The target was the ATP-dependent Clp protease adapter protein ClpS from Gammaproteobacteria.

Target sequence: MSDRKPSQDSDADLVVESARPKTKRPPQFKVVMHNDDYTPMEFVVEVLQGVFGMPRDKAVQVMLTVHTRGKAVAGTYTAQIAETKTAMANDHARAHQHPLLCTMEQA

Starting nanobody (VHH), numbered sequentially along the chain: QVQLQESGGGSVQAGGSLRLSCVASGSSSPMNLMDWYRQAPGKQRELVAGIDTDGDTDYGDFVKGRFTISRDNAKNTVYLQMDSLKPEDTAVYYCAAVDLPSPYGYAEYWGHGTQVTVSS

Structure prediction before any mutation:
Amino acid sequence: MSDRKPSQDSDADLVVESARPKTKRPPQFKVVMHNDDYTPMEFVVEVLQGVFGMPRDKAVQVMLTVHTRGKAVAGTYTAQIAETKTAMANDHARAHQHPLLCTMEQA
Amino acid sequence: QVQLQESGGGSVQAGGSLRLSCVASGSSSPMNLMDWYRQAPGKQRELVAGIDTDGDTDYGDFVKGRFTISRDNAKNTVYLQMDSLKPEDTAVYYCAAVDLPSPYGYAEYWGHGTQVTVSS
């Protein structure tokens, strides 16, 4: 049987960082929170604080924007982070039996 | 108790500018949100611009940089600077304010509106 043991750490000996050009910034995505008739205002504030890292005063302003205008941007992130934040908010809402919905869209 | 009073409306030629003001009286603290809406005859009322106490703004898509909202929290006043006005901007402009002074005290206030007329 042949020996398949790797003879080198090719990825490890190619750490060349000083010459790499900067490429484009990754696309940014908005996480958008949507209004509904059932999710309590205080729960929305808690999600904005806990998932999106807002100070309470800002979370109240954003909650009121959702309530009066139908939706608001909860944050802008790279695709991976936006997906994680969207999922965290939605999963937290469902765990507390609220219909609160966040979605993401390219900024 | 809380009352909103708009001012600054009027008639202007296309391409001109107007500055609207709205004062919220009857409250000792700033409103959480202060907004401008507009309604033309036969159309739905639509958001023009909104601003919170931190100065974060939101604009209707049709505004596209032509209007600027600002506020003075100490005077409980919101302003709308309208530049590059078009005949399509002809409408009644309403000031609206939203406040949550306590967990049970959600309140929404509306002004009487001020007419903006833009002639070609």
């Amino acid at each position: 049987m042949s020996d398949r043991k790797p003879s080198q750490d090719s990825d490890a000996d190619l750490v060349v960082e000083s010459a790499r050009p900067k490429t484009k910034r990754p696309p940014q995505f908005k996480v958008v929170m949507h209004n509904d008739d059932y999710t309590p205002m205080e729960f929305v504030v808690e999600v904005l604080q806990g998932v999106f890292g807002m100070p309470r005063d800002k979370a109240v302003q954003v909650m009121l924007t959702v309530h009066t205008r139908g939706k608001a941007v909860a944050g802008t992130y790279t695709a991976q982070i936006a997906e994680t934040k969207t999922a965290m908010a939605n999963d937290h809402a469902r765990a507390h039996q609220h219909p609160l919905l966040c979605t993401m869209e390219q900024a | 108790q809380v009352q909103l009073q708009e001012s600054g409306g009027g008639s202007v030629q296309a391409g001109g500018s107007l500055r609207l003001s709205c004062v919220a009286s009857g409250s000792s603290s700033p409103m959480n949100l202060m907004d401008w809406y507009r309604q033309a005859p036969g159309k739905q009322r639509e958001l023009v611009a909104g601003i919170d106490t931190d100065g974060d703004t939101d604009y209707g898509d049709f505004v596209k940089g032509r209007f600027t909202i600002s506020r003075d929290n100490a005077k409980n006043t919101v302003y709308l600077q309208m530049d590059s006005l078009k005949p399509e901007d002809t409408a009644v402009y309403y000031c609206a304010a939203v406040d949550l002074p306590s967990p049970y005290g959600y309140a929404e206030y509306w002004g009487h509106g001020t007419q903006v007329t833009v002639s070609s």

All structures and effects on binding came from computational prediction, not from measurement.

## Mutant 1: D52F

Against the target, the D52F mutant was predicted to perform far better than the starting design. In the binder's CDR2, Asp52 had formed a salt bridge with target Lys58 and rested against Gln61. Phe52 gave up the bridge, kept Gln61 and reached Leu64. Binder Asn32 and Leu33 lost their packing against Leu64, and Thr53 its hydrogen bond to Gln61. Covering a nonpolar patch of target helix with a ring probably outweighed these losses. This mutant became the baseline.

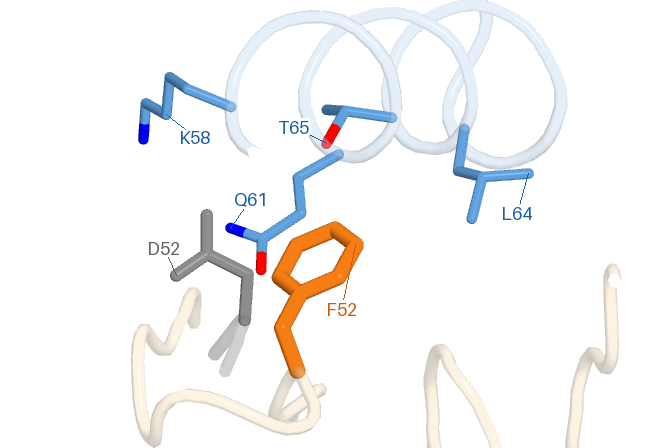
D52F near target Lys58, Gln61, Leu64 and Thr65, with the old side chain in gray, the new one in orange and target residues in blue. The close-ups each come from a single predicted structure, whose polar contacts are dashed; some don't hold up in repeat predictions, and the text doesn't count them.

## Mutant 2: N32I

Following N32I, the binder was predicted to bind more strongly. Asn32 in CDR1 had only grazed target Leu64, whereas Ile32 settled against it. A branched hydrocarbon likely suited the leucine better than a polar amide did. N32I joined D52F in the baseline.

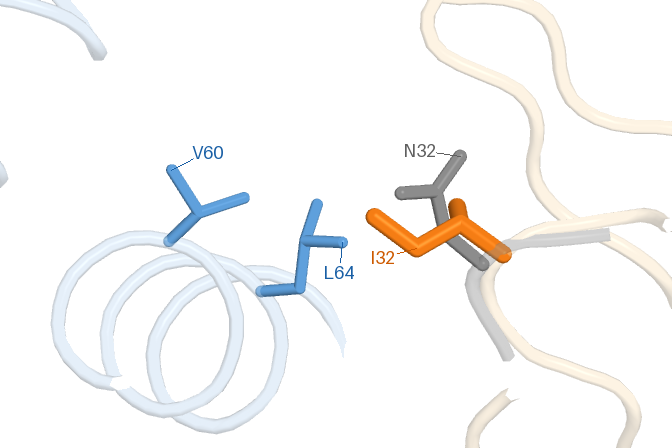
N32I with target Val60 and Leu64.

## Mutant 3: F52D

Swapped into the baseline, the reversion F52D severely impaired predicted binding. Asp52 regained its salt bridge with target Lys58 and kept Gln61, but lost Leu64. Binder Ile32 picked up Gln61, and Leu33 picked up Leu64 and Thr65. Even with Ile32 present, these contacts apparently could not replace the ring, so Phe52 stayed.

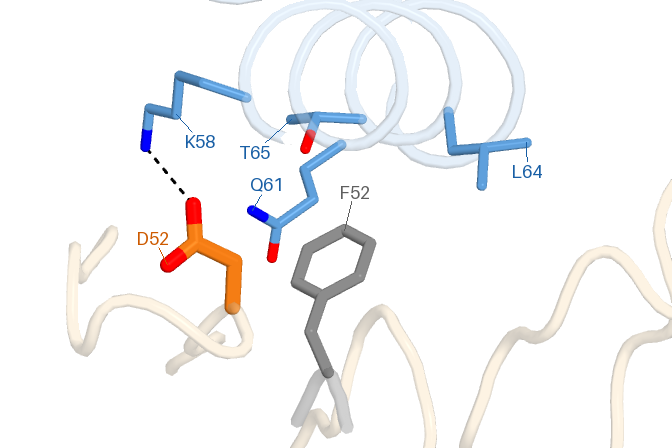
F52D beside target Lys58, Gln61, Leu64 and Thr65.

## Mutant 4: D35N

Compared with the baseline, the D35N mutant was expected to bind far more weakly. Asp35 in CDR1 had formed a salt bridge with target Arg69. Asn35 merely brushed Thr68, and new packing of binder Asp58 against Arg69 did not compensate. Asparagine is almost the same size as aspartate, which pointed to the negative charge as the important feature. Asp35 was retained.

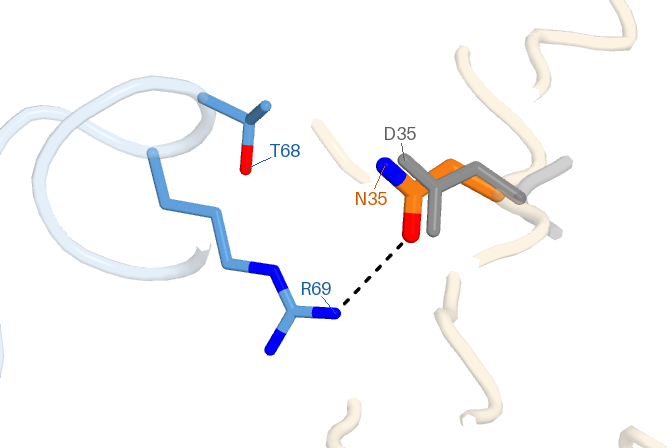
D35N with target Thr68 and Arg69.

## Mutant 5: Y106F

Y106F appeared to impair binding in the prediction. Tyr106 in CDR3 had lain against target Met41, Leu64 and His67, and Phe106 touched the same residues. The mutation removed only the hydroxyl, and the contacts did not explain why that mattered. The baseline kept Tyr106.

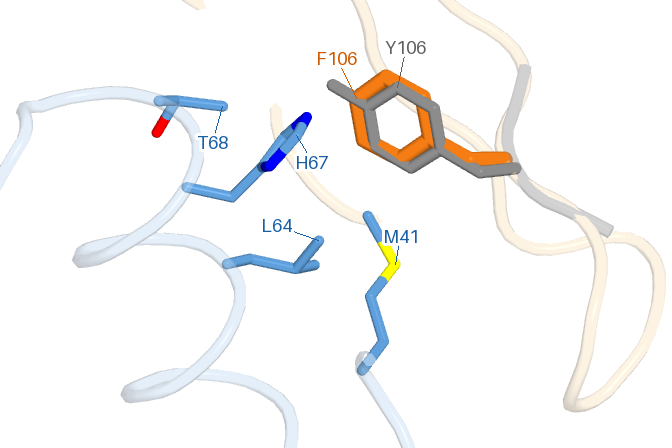
Y106F among target Met41, Leu64, His67 and Thr68.

## Mutant 6: L100Y

The L100Y mutant performed on par with the baseline in the model. Leu100 in CDR3 had leaned on target Leu64. Tyr100 instead lay against Met41, Val60 and Met63, and made hydrogen bonds with Glu42, including to its backbone. The new interactions may only have offset leaving Leu64 and the cost of burying polar groups. Leu100 remained.

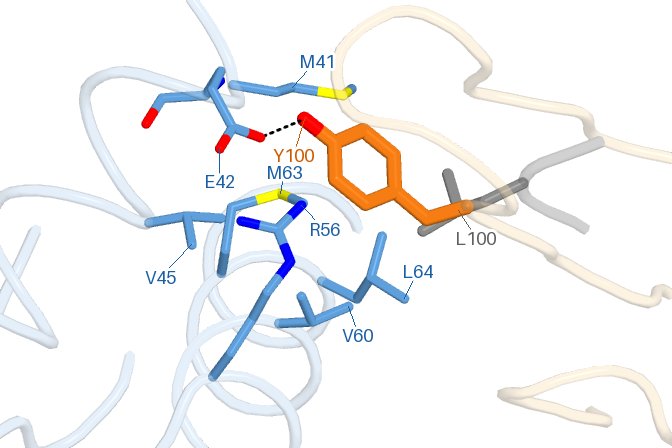
L100Y with target Met41, Glu42, Val45, Arg56, Val60, Met63 and Leu64.

## Mutant 7: Y106W

After Y106W, computed binding was much weaker. Trp106 held on to target Met41 and His67 but lost the contact Tyr106 had made with Leu64. The bulkier indole may have been unable to sit where the tyrosine ring had. The mutation was dropped.

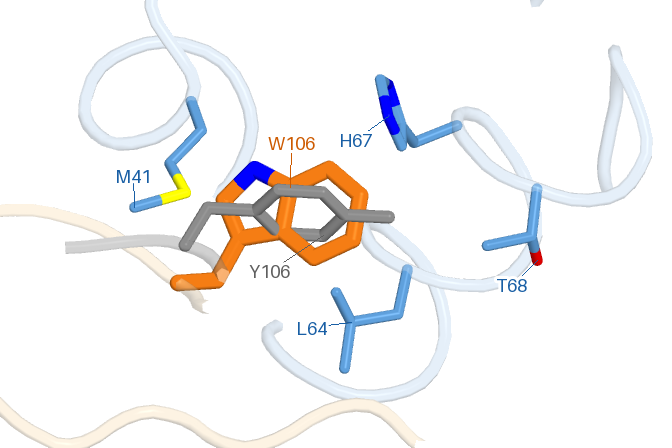
Y106W near target Met41, Leu64, His67 and Thr68.

## Mutant 8: Y106L

Placed in the baseline, Y106L reduced predicted binding. Leu106 also kept target Met41 and His67 while losing Leu64, and binder Glu108 gained a hydrogen bond to His67. Leucine may have been too short to span the patch. Since phenylalanine had reached Leu64 and still fallen behind, both the shape and the hydroxyl of tyrosine seemed to matter. Tyr106 stayed.

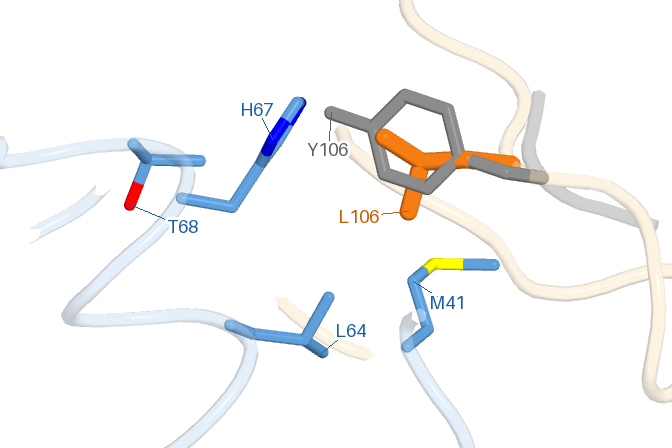
Y106L alongside target Met41, Leu64, His67 and Thr68.

## Mutant 9: D35L

Relative to the baseline, the D35L mutant was predicted to bind far more weakly. Leucine could not reproduce the salt bridge from Asp35 to target Arg69, and the model found no reliable placement for the binder. As with asparagine, the missing charge was a likely cause. D35L was discarded.

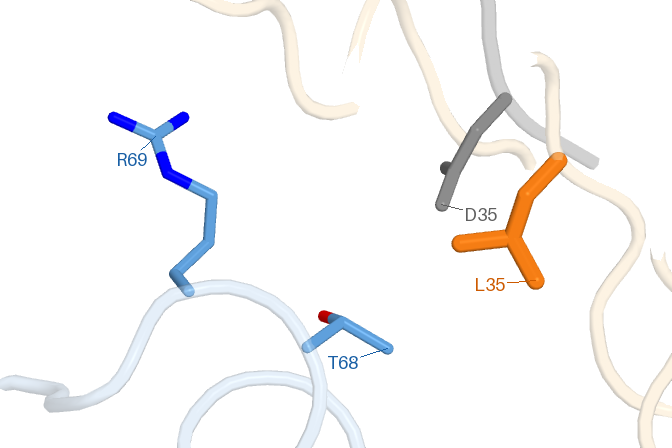
D35L next to target Thr68 and Arg69.

## Mutant 10: D58G

D58G appeared to weaken modelled binding sharply. Asp58 in CDR2 had also formed a salt bridge with target Arg69, while Gly58 made no consistent contact with the target. The arginine seemed to need both binder Asp35 and Asp58, although glycine might also have loosened the backbone. Asp58 was kept.

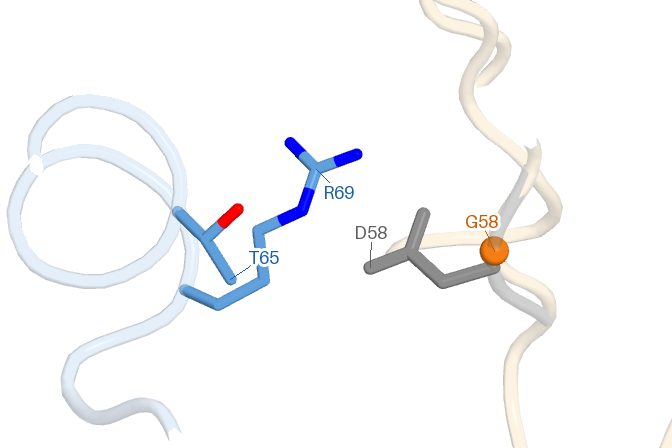
D58G with target Thr65 and Arg69.

## Mutant 11: F52Y

Against the target, the F52Y mutant was predicted to perform far worse than the baseline. Tyr52 kept the contact with target Gln61 and formed a hydrogen bond to Thr65, but no longer touched Leu64 as Phe52 had. The added hydroxyl may have drawn the ring away from the nonpolar surface. Phe52 remained.

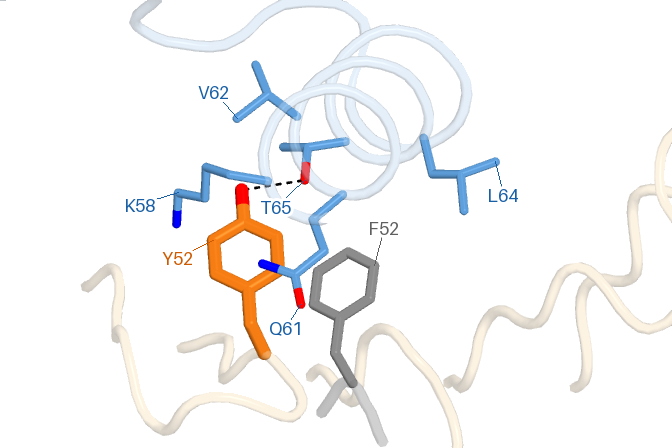
F52Y near target Lys58, Gln61, Val62, Leu64 and Thr65.

## Mutant 12: D56V

Following D56V, the binder was expected to bind about as strongly as before. Asp56 in CDR2 had formed a salt bridge with target Lys58 in the starting design, but in this baseline it only skimmed Lys58 and Gln61. Val56 likewise just brushed Gln61, so there was probably little to lose or gain. The baseline was unchanged.

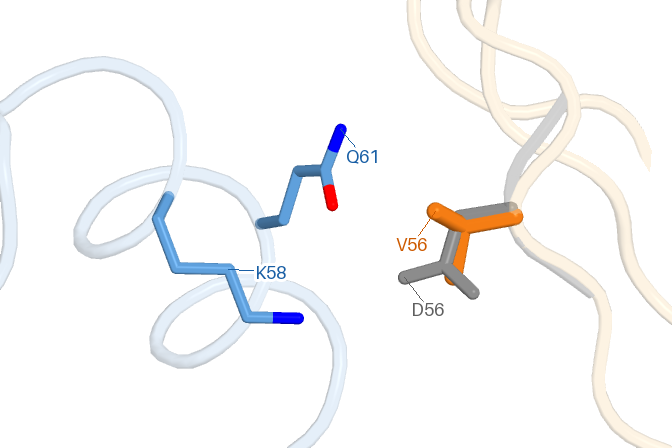
D56V with target Lys58 and Gln61.

## Mutant 13: L33V

Introduced into the baseline, L33V greatly impaired predicted binding. Leu33 in CDR1 had made only faint contact with target Thr68 and Arg69, yet with Val33 the complex could not be modelled with confidence. Such light contacts did not explain the loss; leucine may have supported the loop's shape. Leu33 was retained.

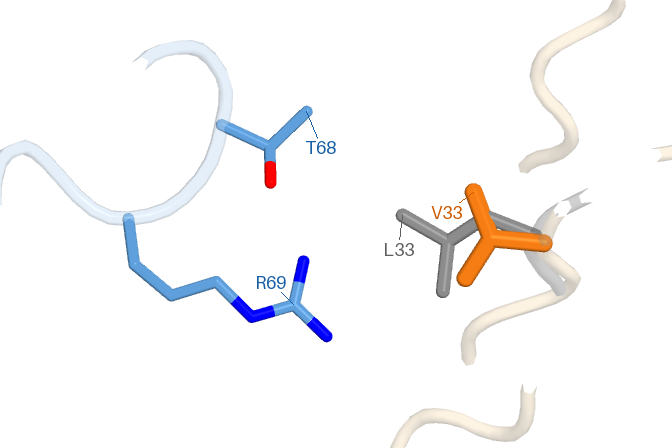
L33V beside target Thr68 and Arg69.

## Mutant 14: F52H

Set against the baseline, the F52H mutant had far weaker predicted binding. Like tyrosine, His52 touched target Gln61, made a hydrogen bond to Thr65 and lost Leu64. Binder Ile32 gained contact with Gln61, and Val98 in CDR3 with Thr68. Again, a more polar ring seemed a poor substitute for phenylalanine, and the mutation was not kept.

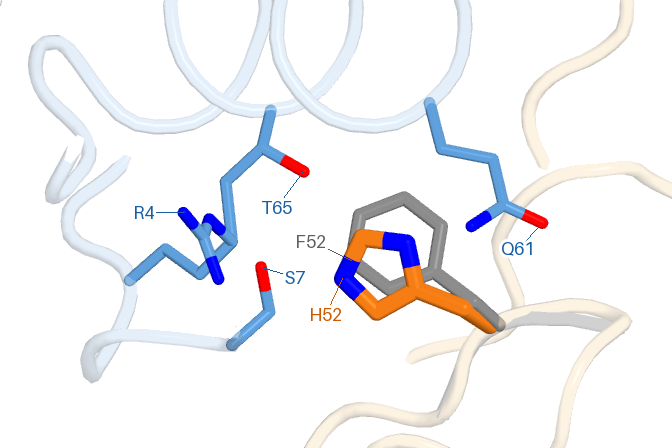
F52H with target Arg4, Ser7, Gln61 and Thr65, showing the old binder laid onto the new pose.

## Mutant 15: D35Y

D35Y appeared to impair binding severely in the prediction. Tyr35 replaced the acidic partner of target Arg69 with a large neutral ring, and no dependable binding mode emerged. Crowding may have contributed, but loss of charge was the feature shared with D35N and D35L. Asp35 stayed.

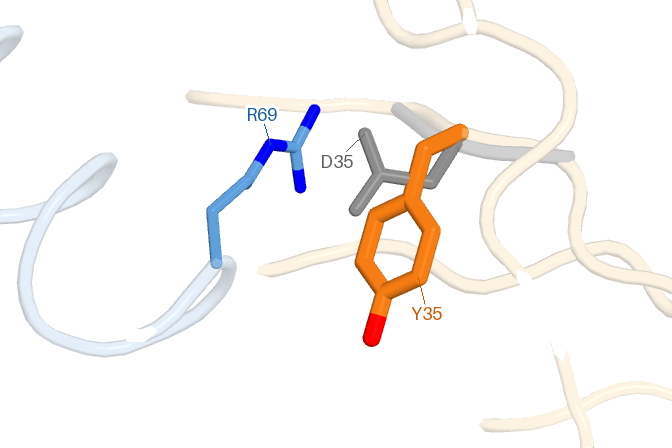
D35Y near target Arg69, with the mutant laid onto the earlier design's pose.

## Mutant 16: D54S

The D54S mutant was predicted to perform better than the baseline. Asp54 in CDR2 had hardly reached target Gln61, whereas Ser54 formed a hydrogen bond with it. Binder Asp56 also gained a hydrogen bond to Gln61, while Val98 lost its contact with Leu64. A small neutral hydroxyl probably suited the glutamine amide and may have eased repulsion in this acidic loop. D54S joined N32I and D52F in the baseline.

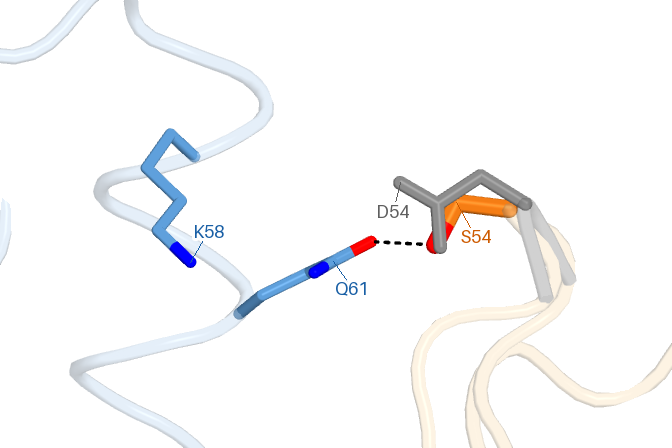
D54S with target Lys58 and Gln61.

## Mutant 17: F52L

With F52L, the binder was predicted to bind much more weakly. Phe52 had covered target Gln61 and Leu64, but the leucine mutant yielded no trustworthy arrangement of the complex. Nonpolar character alone was apparently insufficient without the broad, flat ring. Phe52 was kept.

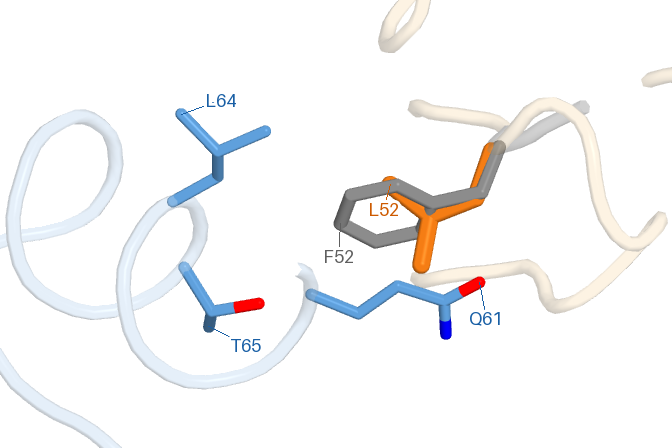
F52L near target Gln61, Leu64 and Thr65, with the mutant laid onto the earlier design's pose.

## Final design

The best design was mutant 16, carrying N32I, D52F and D54S. Its predicted binding was far better than that of the starting design, and its interface was modelled with confidence.

Final sequence: QVQLQESGGGSVQAGGSLRLSCVASGSSSPMILMDWYRQAPGKQRELVAGIFTSGDTDYGDFVKGRFTISRDNAKNTVYLQMDSLKPEDTAVYYCAAVDLPSPYGYAEYWGHGTQVTVSS

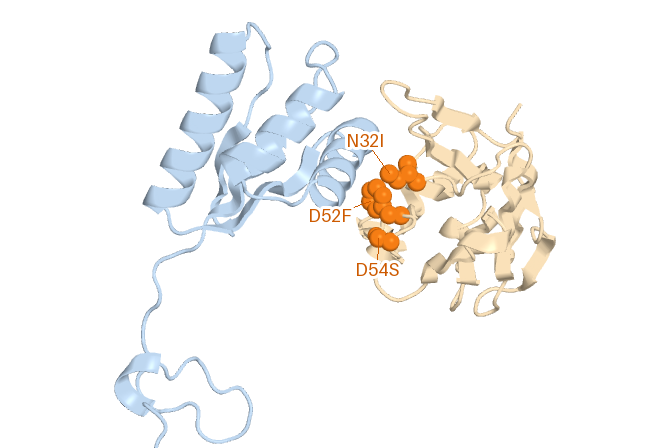
The final complex, with the target in pale blue, the binder in pale orange and the side chains that differ from the start as orange spheres.

## What ClpS wanted from a binder

The predictions favored nonpolar cover for target Leu64, supplied by binder Ile32, Phe52, Leu100 and Tyr106. Position 52 needed phenylalanine, as aspartate, tyrosine, histidine and leucine all fared far worse. At 106, tyrosine, which also reached target Met41 and His67, was preferred to phenylalanine, leucine and especially tryptophan.

Target Arg69 called for negative charge from both Asp35 and Asp58, with the binder's framework Leu47 lying against it. Target Gln61 was well served by serine at 54, with Asp56 also hydrogen bonding to it. Salt bridges to target Lys58 were dispensable, and before D54S was added, the binder tolerated valine at 56 or tyrosine at 100 without gain.

The predictions argued against removing either acidic partner of Arg69, trading Leu64 packing at position 52 for a polar contact, or shortening binder Leu33 to valine, however little it touched the target.